The target is a carrier domain-containing protein from Nocardia.
Target sequence: MTSQSLRTDELWKSVVEVISREFDVPADALEPETLLLHIEGADSIKQLRAVTQLEHMFGVTLMTAAVPPAQSLSDLVTQIGGLREANGGQ
The binder is a 94-residue minibinder, and the first design reads: SMPEKIKLAAKMLSMSDDKAQEFLKENFDALVSTVLDFTEVELGEIPEEKKEQIKAVLGMMFAADPKKLTLDIMRYFRRFFKDNGLEGLIDDNN
Both the structures and the verdicts below come from computation; nobody has measured how tightly any of these proteins bind.

What happens if a binder leucine becomes a larger, aromatic phenylalanine? The first variant is L43F. Leu43 sits in helix 2 of the binder and rests against the target's Arg49 and Gln53. The swap is expected to reduce affinity, so the starting design remains the best design so far. The model gives no trustworthy placement for Phe43, so its contacts can't be read. One possibility is that the bulkier ring fits this spot less easily than leucine does.

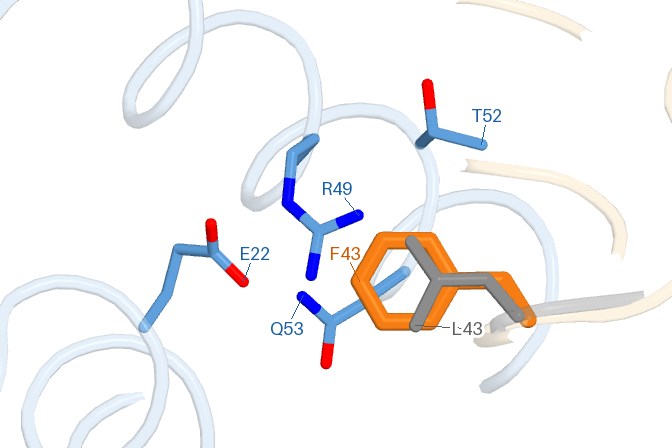
L43F, with the old side chain in gray, the new one in orange and the target's Glu22, Arg49, Thr52 and Gln53 in blue; the variant is laid onto the earlier design's pose. Only one of the repeated predictions is pictured each time, with dashes for its possible hydrogen bonds; the text follows the consensus of the predictions, so the two can differ.

Now move to helix 3 and change two residues at once: A56E + M61Q. Ala56 has no lasting contact with the target, while Met61 lies against the target's Ser44. Does more polarity help here? Computed binding goes up, and this double variant becomes the best design so far. The new contacts are modest: Glu56 grazes the target's Ala65, and Gln61 lightly meets Ser44. A polar glutamine is a plausible neighbor for a serine, but the two swaps arrive together, so neither can claim the gain.

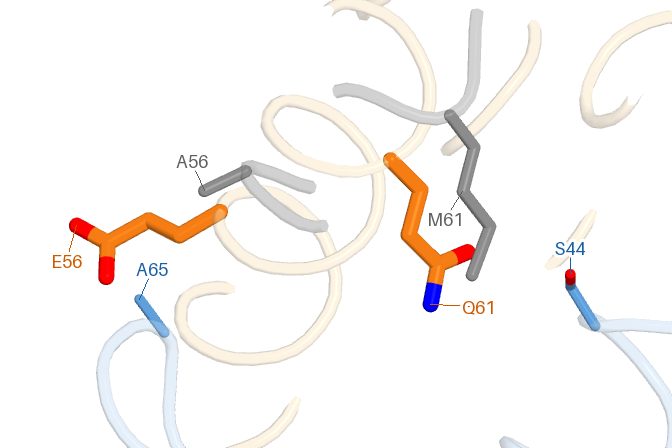
M61Q and A56E, shown with the target's Ser44 and Ala65.

The target's Arg49 is positively charged, so why not offer it an acid? The next variant is L43E + E56R. Leu43 still lies against Arg49 and Gln53, and Glu56 only brushes Ala65. The pair is predicted to be strongly deleterious, and the best design so far stands. Yet Glu43 does form a salt bridge with Arg49 and a hydrogen bond with Gln53. It also comes near the target's Glu22, another negative charge, and that repulsion may be part of the cost. Arg56, meanwhile, finds no lasting partner, and its share of the loss is unknown.

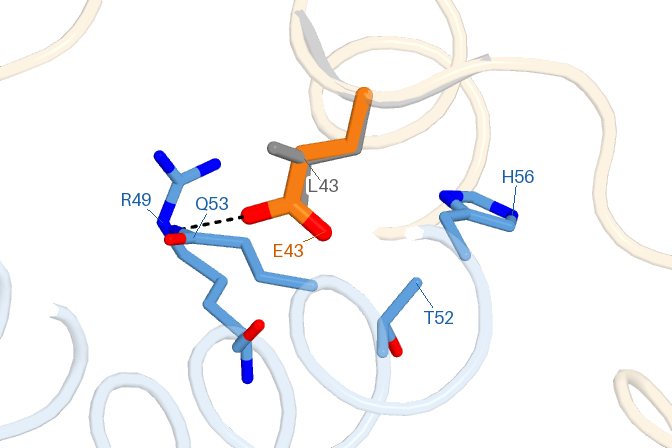
L43E, with the old binder laid onto the new pose, beside the target's Arg49, Thr52, Gln53 and His56.

Does phenylalanine at 43 fare differently in other company? Try L43F + K50R. Leu43 has the same two neighbors as before, and Lys50, in helix 3, holds a salt bridge with the target's Glu55. This time the change is predicted to be neutral, so it is not carried forward. Phe43 now lies against Arg49 and Gln53, much as leucine did. Arg50 keeps the salt bridge, touches Thr61 and hydrogen-bonds to the backbone of Met63. Perhaps the arginine offsets a cost from the phenylalanine, but this pair alone cannot show it.

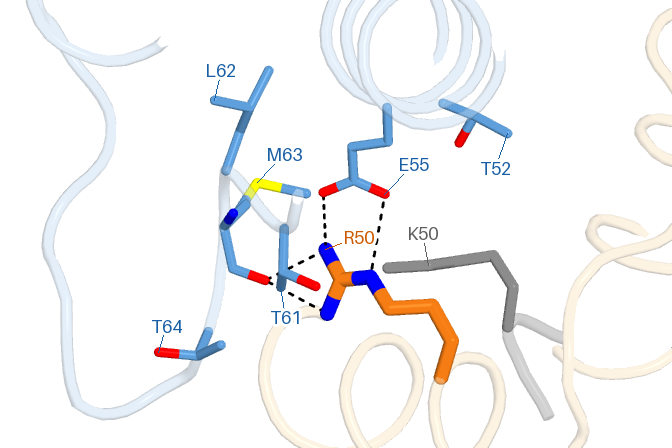
K50R, shown with the target's Thr52, Glu55, Thr61, Leu62, Met63 and Thr64.

How much can a side chain matter if it makes only light contact? In L58A, Leu58 of helix 3, which just reaches the target's Ile45 and Leu48, is cut back to alanine. Computed binding goes down sharply, and the best design so far is unchanged. Ala58 has no lasting contact, and the neighboring Val57 loses its hold on the target's Met63. The likely reason is lost hydrophobic bulk, though such slight contacts hardly account for so large a drop.

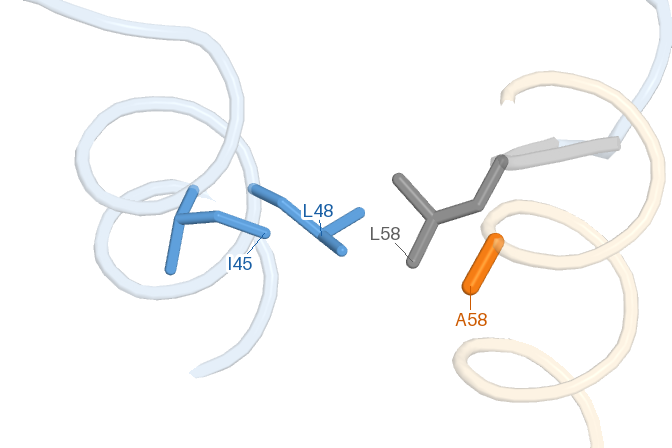
L58A, shown with the target's Ile45 and Leu48.

Can one side chain serve both a greasy neighbor and a charged one? Consider I54Y. Ile54, in helix 3, lies against the target's Leu48 and goes no further. The tyrosine is predicted to be beneficial, and the variant takes over as the best design so far. Tyr54 keeps Leu48, adds contacts with Glu55 and Met63, and hydrogen-bonds with Glu55. The probable reason is that tyrosine combines an aromatic surface with a polar hydroxyl, which isoleucine lacks. Nearby, the binder's Ile46 also gains contact with Thr52.

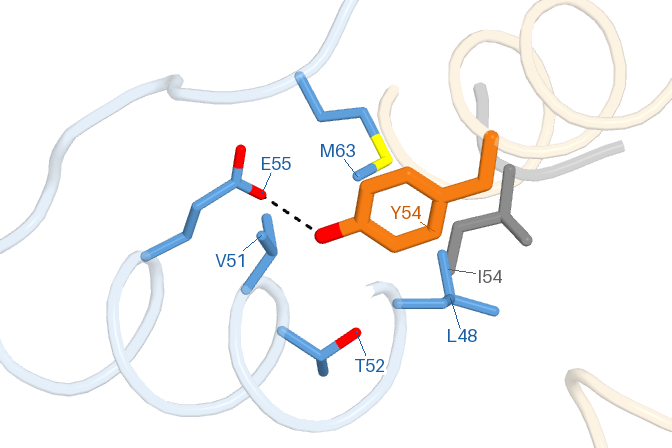
I54Y, shown with the target's Leu48, Val51, Thr52, Glu55 and Met63.

What if a buried-looking valine turns acidic? The variant is V35E + E56Q. Val35, in helix 2, nestles against the target's Ile45, and Glu56 now rests on Ala65. The result is a large predicted loss of affinity, so the Tyr54 design stays in place. The model offers no reliable pose, and new contacts can't be described. A charge facing the hydrophobic Ile45 is a reasonable suspect, but E56Q travels with it and is not cleared.

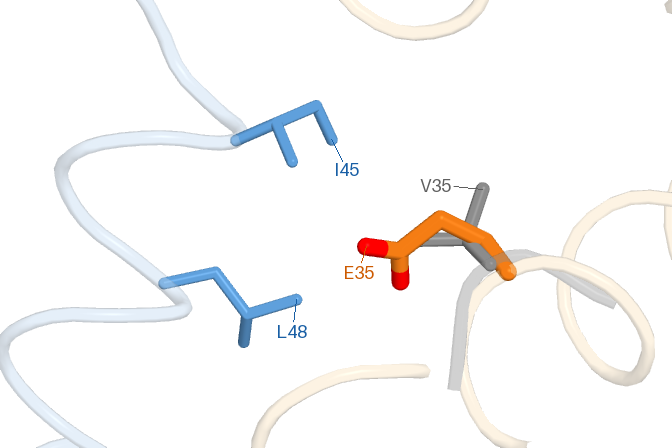
V35E, laid onto the earlier design's pose, beside the target's Ile45 and Leu48.

Next comes V57A + Q61E, both in helix 3. Val57 touches the target's Met63 and Thr64; Gln61 hydrogen-bonds with Ser44. Does trimming one and charging the other upset the fit? Computed binding barely moves, and the pair is not adopted. Ala57 loses its contacts, but Glu61 retains the hydrogen bond with Ser44, and the binder's Leu58 now leans on Ile45. Glutamate, like glutamine, can hydrogen-bond with a serine, which may help explain the even result.

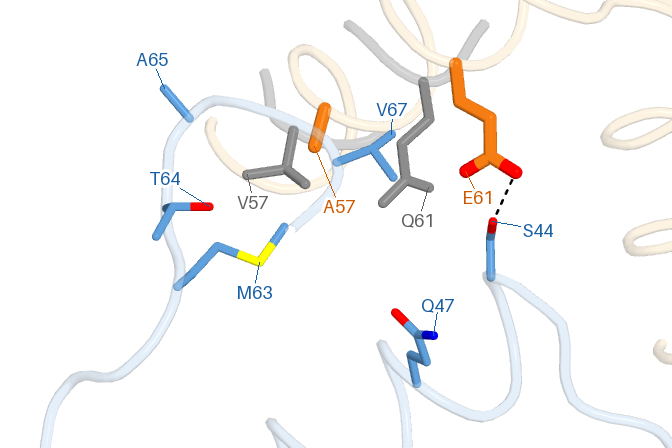
V57A and Q61E, shown with the target's Ser44, Gln47, Met63, Thr64, Ala65 and Val67.

If lysine already pairs with an acid, is there anything to gain from arginine? Here K50R is tried alone, on the Tyr54 design. Lys50 has its salt bridge with Glu55, plus hydrogen bonds to the backbone of Val60 and to Thr61. The swap is expected to enhance affinity, and it is carried forward. Arg50 keeps the salt bridge and exchanges the other bonds for one to the backbone of Met63, while Tyr54 picks up a hydrogen bond with Thr52. Arginine keeps the positive charge and has more polar groups to offer, a likely advantage beside an acid and exposed backbone.

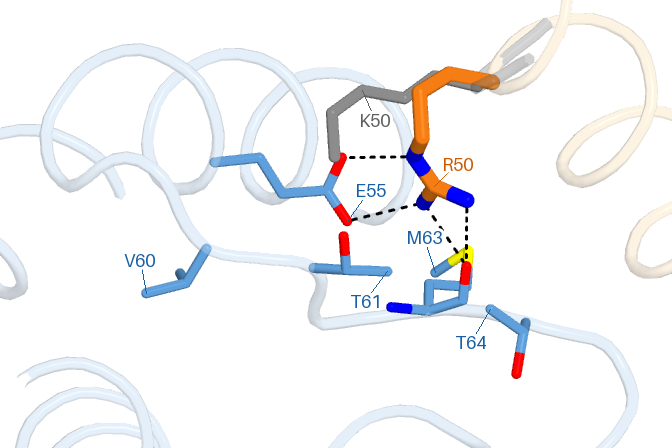
K50R on the Tyr54 design, shown with the target's Glu55, Val60, Thr61, Met63 and Thr64.

Are all medium-sized side chains interchangeable? Take L43M + I73T. Leu43 lies against Arg49 and Gln53, and Ile73, in helix 4, against the target's Ile45. Together the swaps are predicted to be deleterious, so the Arg50 design holds. Met43 keeps both of leucine's contacts, whereas Thr73 only skims Ile45. Threonine is smaller and more polar than isoleucine, which suggests that position 73 carries much of the loss, although the pair does not prove it.

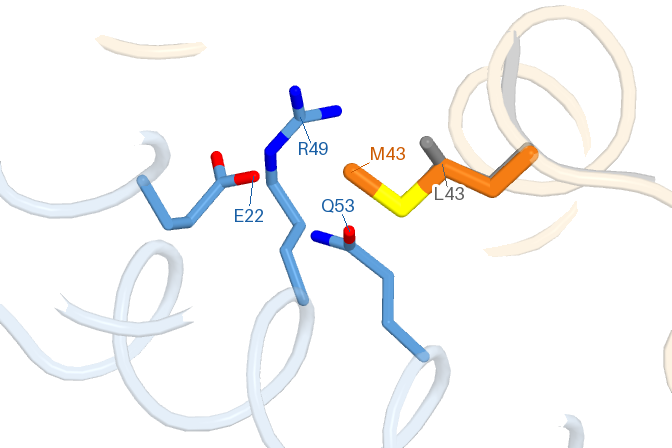
L43M, shown with the target's Glu22, Arg49 and Gln53.

What does a greasier residue do at the edge of helix 2's contact with the target? The variant is T39I + K68P. Thr39 merely grazes Arg49, and Lys68, in helix 4, lightly touches Asp43 and Ser44. Computed binding goes up, and this becomes the best design so far. Ile39 now lies against both Leu48 and Arg49, while Pro68 has no lasting contact. Added hydrophobic surface at 39 is the readier explanation, but the proline's part is not isolated. The gain comes even though Tyr54 and Tyr76 each lose a hydrogen bond.

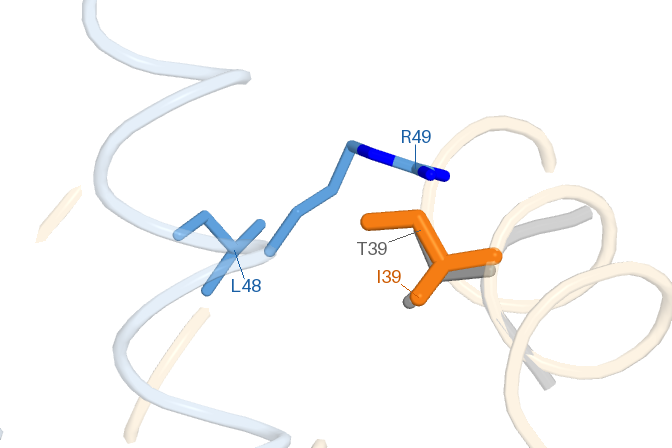
T39I, shown with the target's Leu48 and Arg49.

Since Glu55 is acidic, would a lysine do as well as the tyrosine beside it? In Y54K, the residue replaced touches Leu48, Glu55 and Met63 and hydrogen-bonds with Glu55. The swap is predicted to be neutral, and Tyr54 stays. Lys54 still reaches Leu48 and Met63 and forms a salt bridge with Glu55, but Arg50 loses its own salt bridge there. One charge pair seems to replace another, which would fit the level outcome.

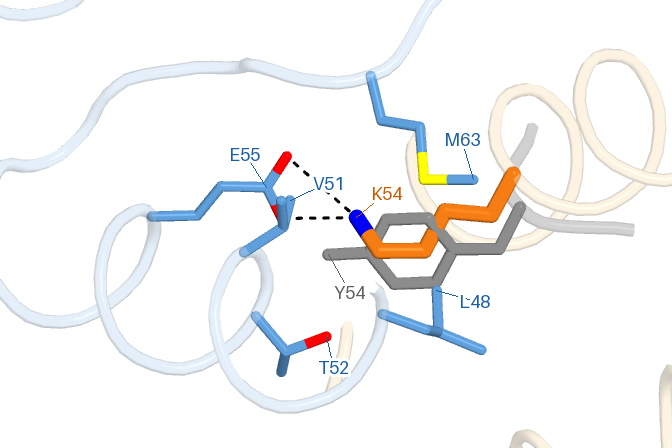
Y54K, shown with the target's Leu48, Val51, Thr52, Glu55 and Met63.

Binder Asp72, in helix 4, sits close to the target's Asp43, negative beside negative. Would removing that charge help? The variant is V35H + D72N. Val35 now only brushes Ile45; Asp72 touches Asp43 and hydrogen-bonds with Ser44, both side chain and backbone. Computed binding falls steeply, and the best design so far survives. No dependable pose emerges, so the contacts can't say why. Asp72's bonds to Ser44 may outweigh the repulsion, or the polar histidine at 35 may be at fault.

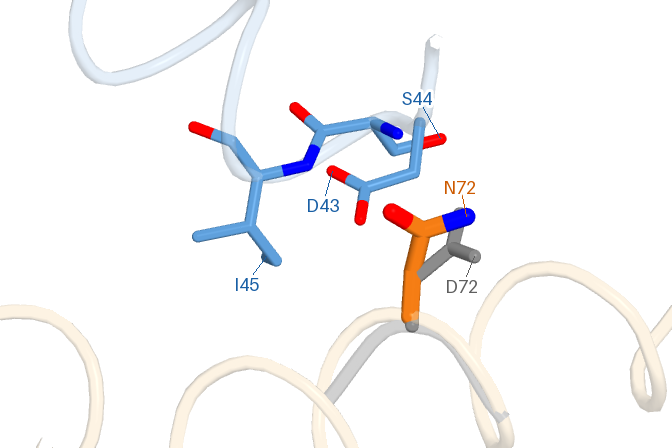
D72N, laid onto the earlier design's pose, beside the target's Asp43, Ser44 and Ile45.

Does a long polar side chain earn its place when its contacts are faint? Q53S tests this in helix 3, where Gln53 just reaches the target's Thr61, Met63 and Thr64. The change is expected to make no real difference, and Gln53 remains. Ser53 is shorter, yet it hydrogen-bonds to the backbone of Met63. Losing a few faint contacts and gaining one bond could plausibly balance.

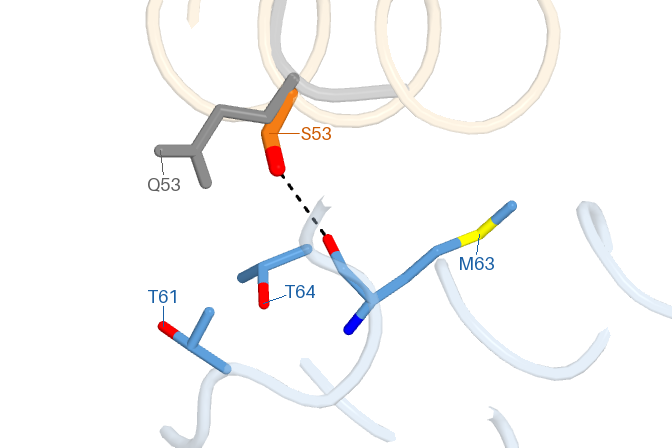
Q53S, shown with the target's Thr61, Met63 and Thr64.

Can two charge-preserving swaps shift anything? In R79K + D92E, Arg79 of helix 4 sits near the target's Arg49, like charge beside like, and Asp92, in a loop, has no lasting contact. Predicted affinity holds level, so neither is kept. Lys79 and Glu92 both lack firm contacts, though Tyr76 gains a hydrogen bond with Arg49. With every charge preserved and little contact to lose, a flat result is unsurprising.

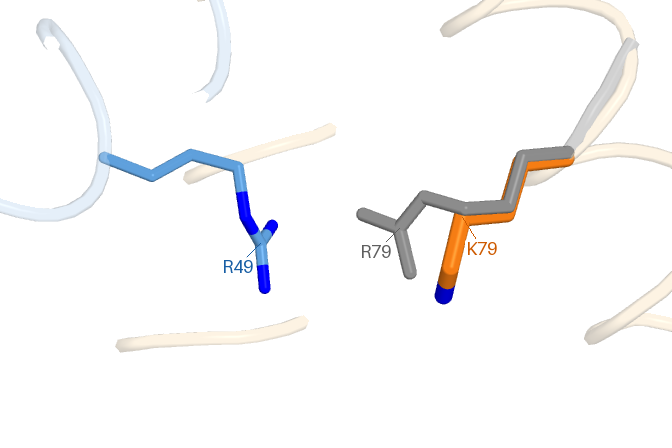
R79K, shown with the target's Arg49.

If isoleucine serves at 39, how about the more flexible methionine? In I39M, the old residue lies against Leu48 and Arg49. The swap is predicted to be neutral, and Ile39 stays. Met39 keeps both contacts and adds Thr52, and Gln53 gains a hydrogen bond to the backbone of Ala65. Both side chains are hydrophobic, which probably explains the similar outcome; the extra contacts bring no visible benefit.

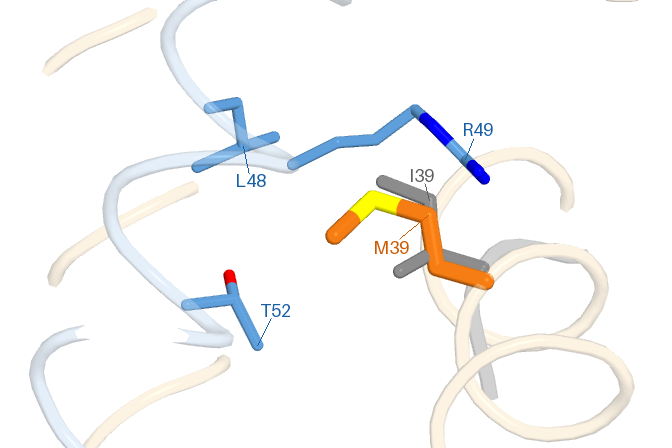
I39M, shown with the target's Leu48, Arg49 and Thr52.

Would a bigger aromatic ring grip Ile45 more firmly? The variant is L69T + Y76W, both in helix 4. Leu69 lightly meets Ser44 and Ile45, and Tyr76 lies against Ile45. The pair is predicted to be strongly deleterious, and the best design so far is untouched. Trp76 still contacts Ile45, while Thr69 has no lasting contact. The smaller, more polar threonine may contribute, but the visible changes don't explain a loss this large.

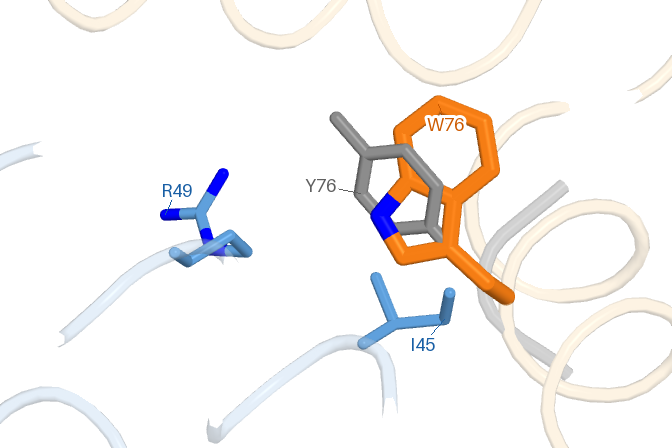
Y76W, shown with the target's Ile45 and Arg49.

The overall best is therefore the design that carries A56E, M61Q, I54Y, K50R, T39I and K68P, and its predicted improvement over the start is large.
Final design: SMPEKIKLAAKMLSMSDDKAQEFLKENFDALVSTVLDFIEVELGEIPEERKEQYKEVLGMQFAADPKPLTLDIMRYFRRFFKDNGLEGLIDDNN

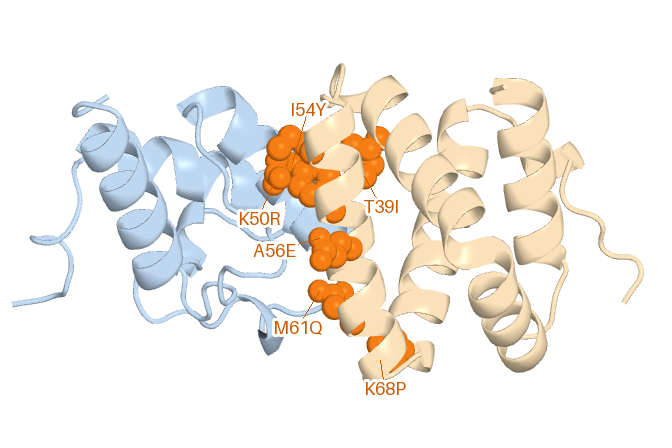
The whole final complex, with the target in pale blue, the binder in pale orange and the side chains that differ from the start as orange spheres.

So what does this target want from a binder? The predictions favor a hydrophobic strip with charges matched around it. In helix 2, position 39 suits isoleucine or methionine against Leu48 and Arg49. Position 43 favors leucine: phenylalanine alone is predicted to cost affinity, and glutamate fares badly in a pair despite its salt bridge with Arg49. Glu42 already pairs with that arginine and is never varied.

In helix 3, the target's Glu55 calls for a partner. Arginine at 50 is favored over lysine, and at 54 tyrosine or lysine can reach both Glu55 and the hydrophobic surface nearby. Leucine at 58 should keep its bulk. Position 61 suits a side chain that hydrogen-bonds with Ser44, with glutamine and glutamate both plausible. Glutamate at 56 belongs to the favored design, but its own worth is unproven.

In helix 4, Ile73 appears to want to stay hydrophobic against Ile45, and Asp72 is best left alone, though both lessons rest on paired swaps. Arg75, which forms a salt bridge with Asp43, is untested but makes chemical sense.

What should a designer avoid? Above all, shrinking Leu58 or placing an acid at 43. Polar residues at 35 also look risky, since both variants that carry one are predicted to lose heavily, each with a second swap alongside. And a new contact is not a promise: a salt bridge can appear while the predicted affinity falls.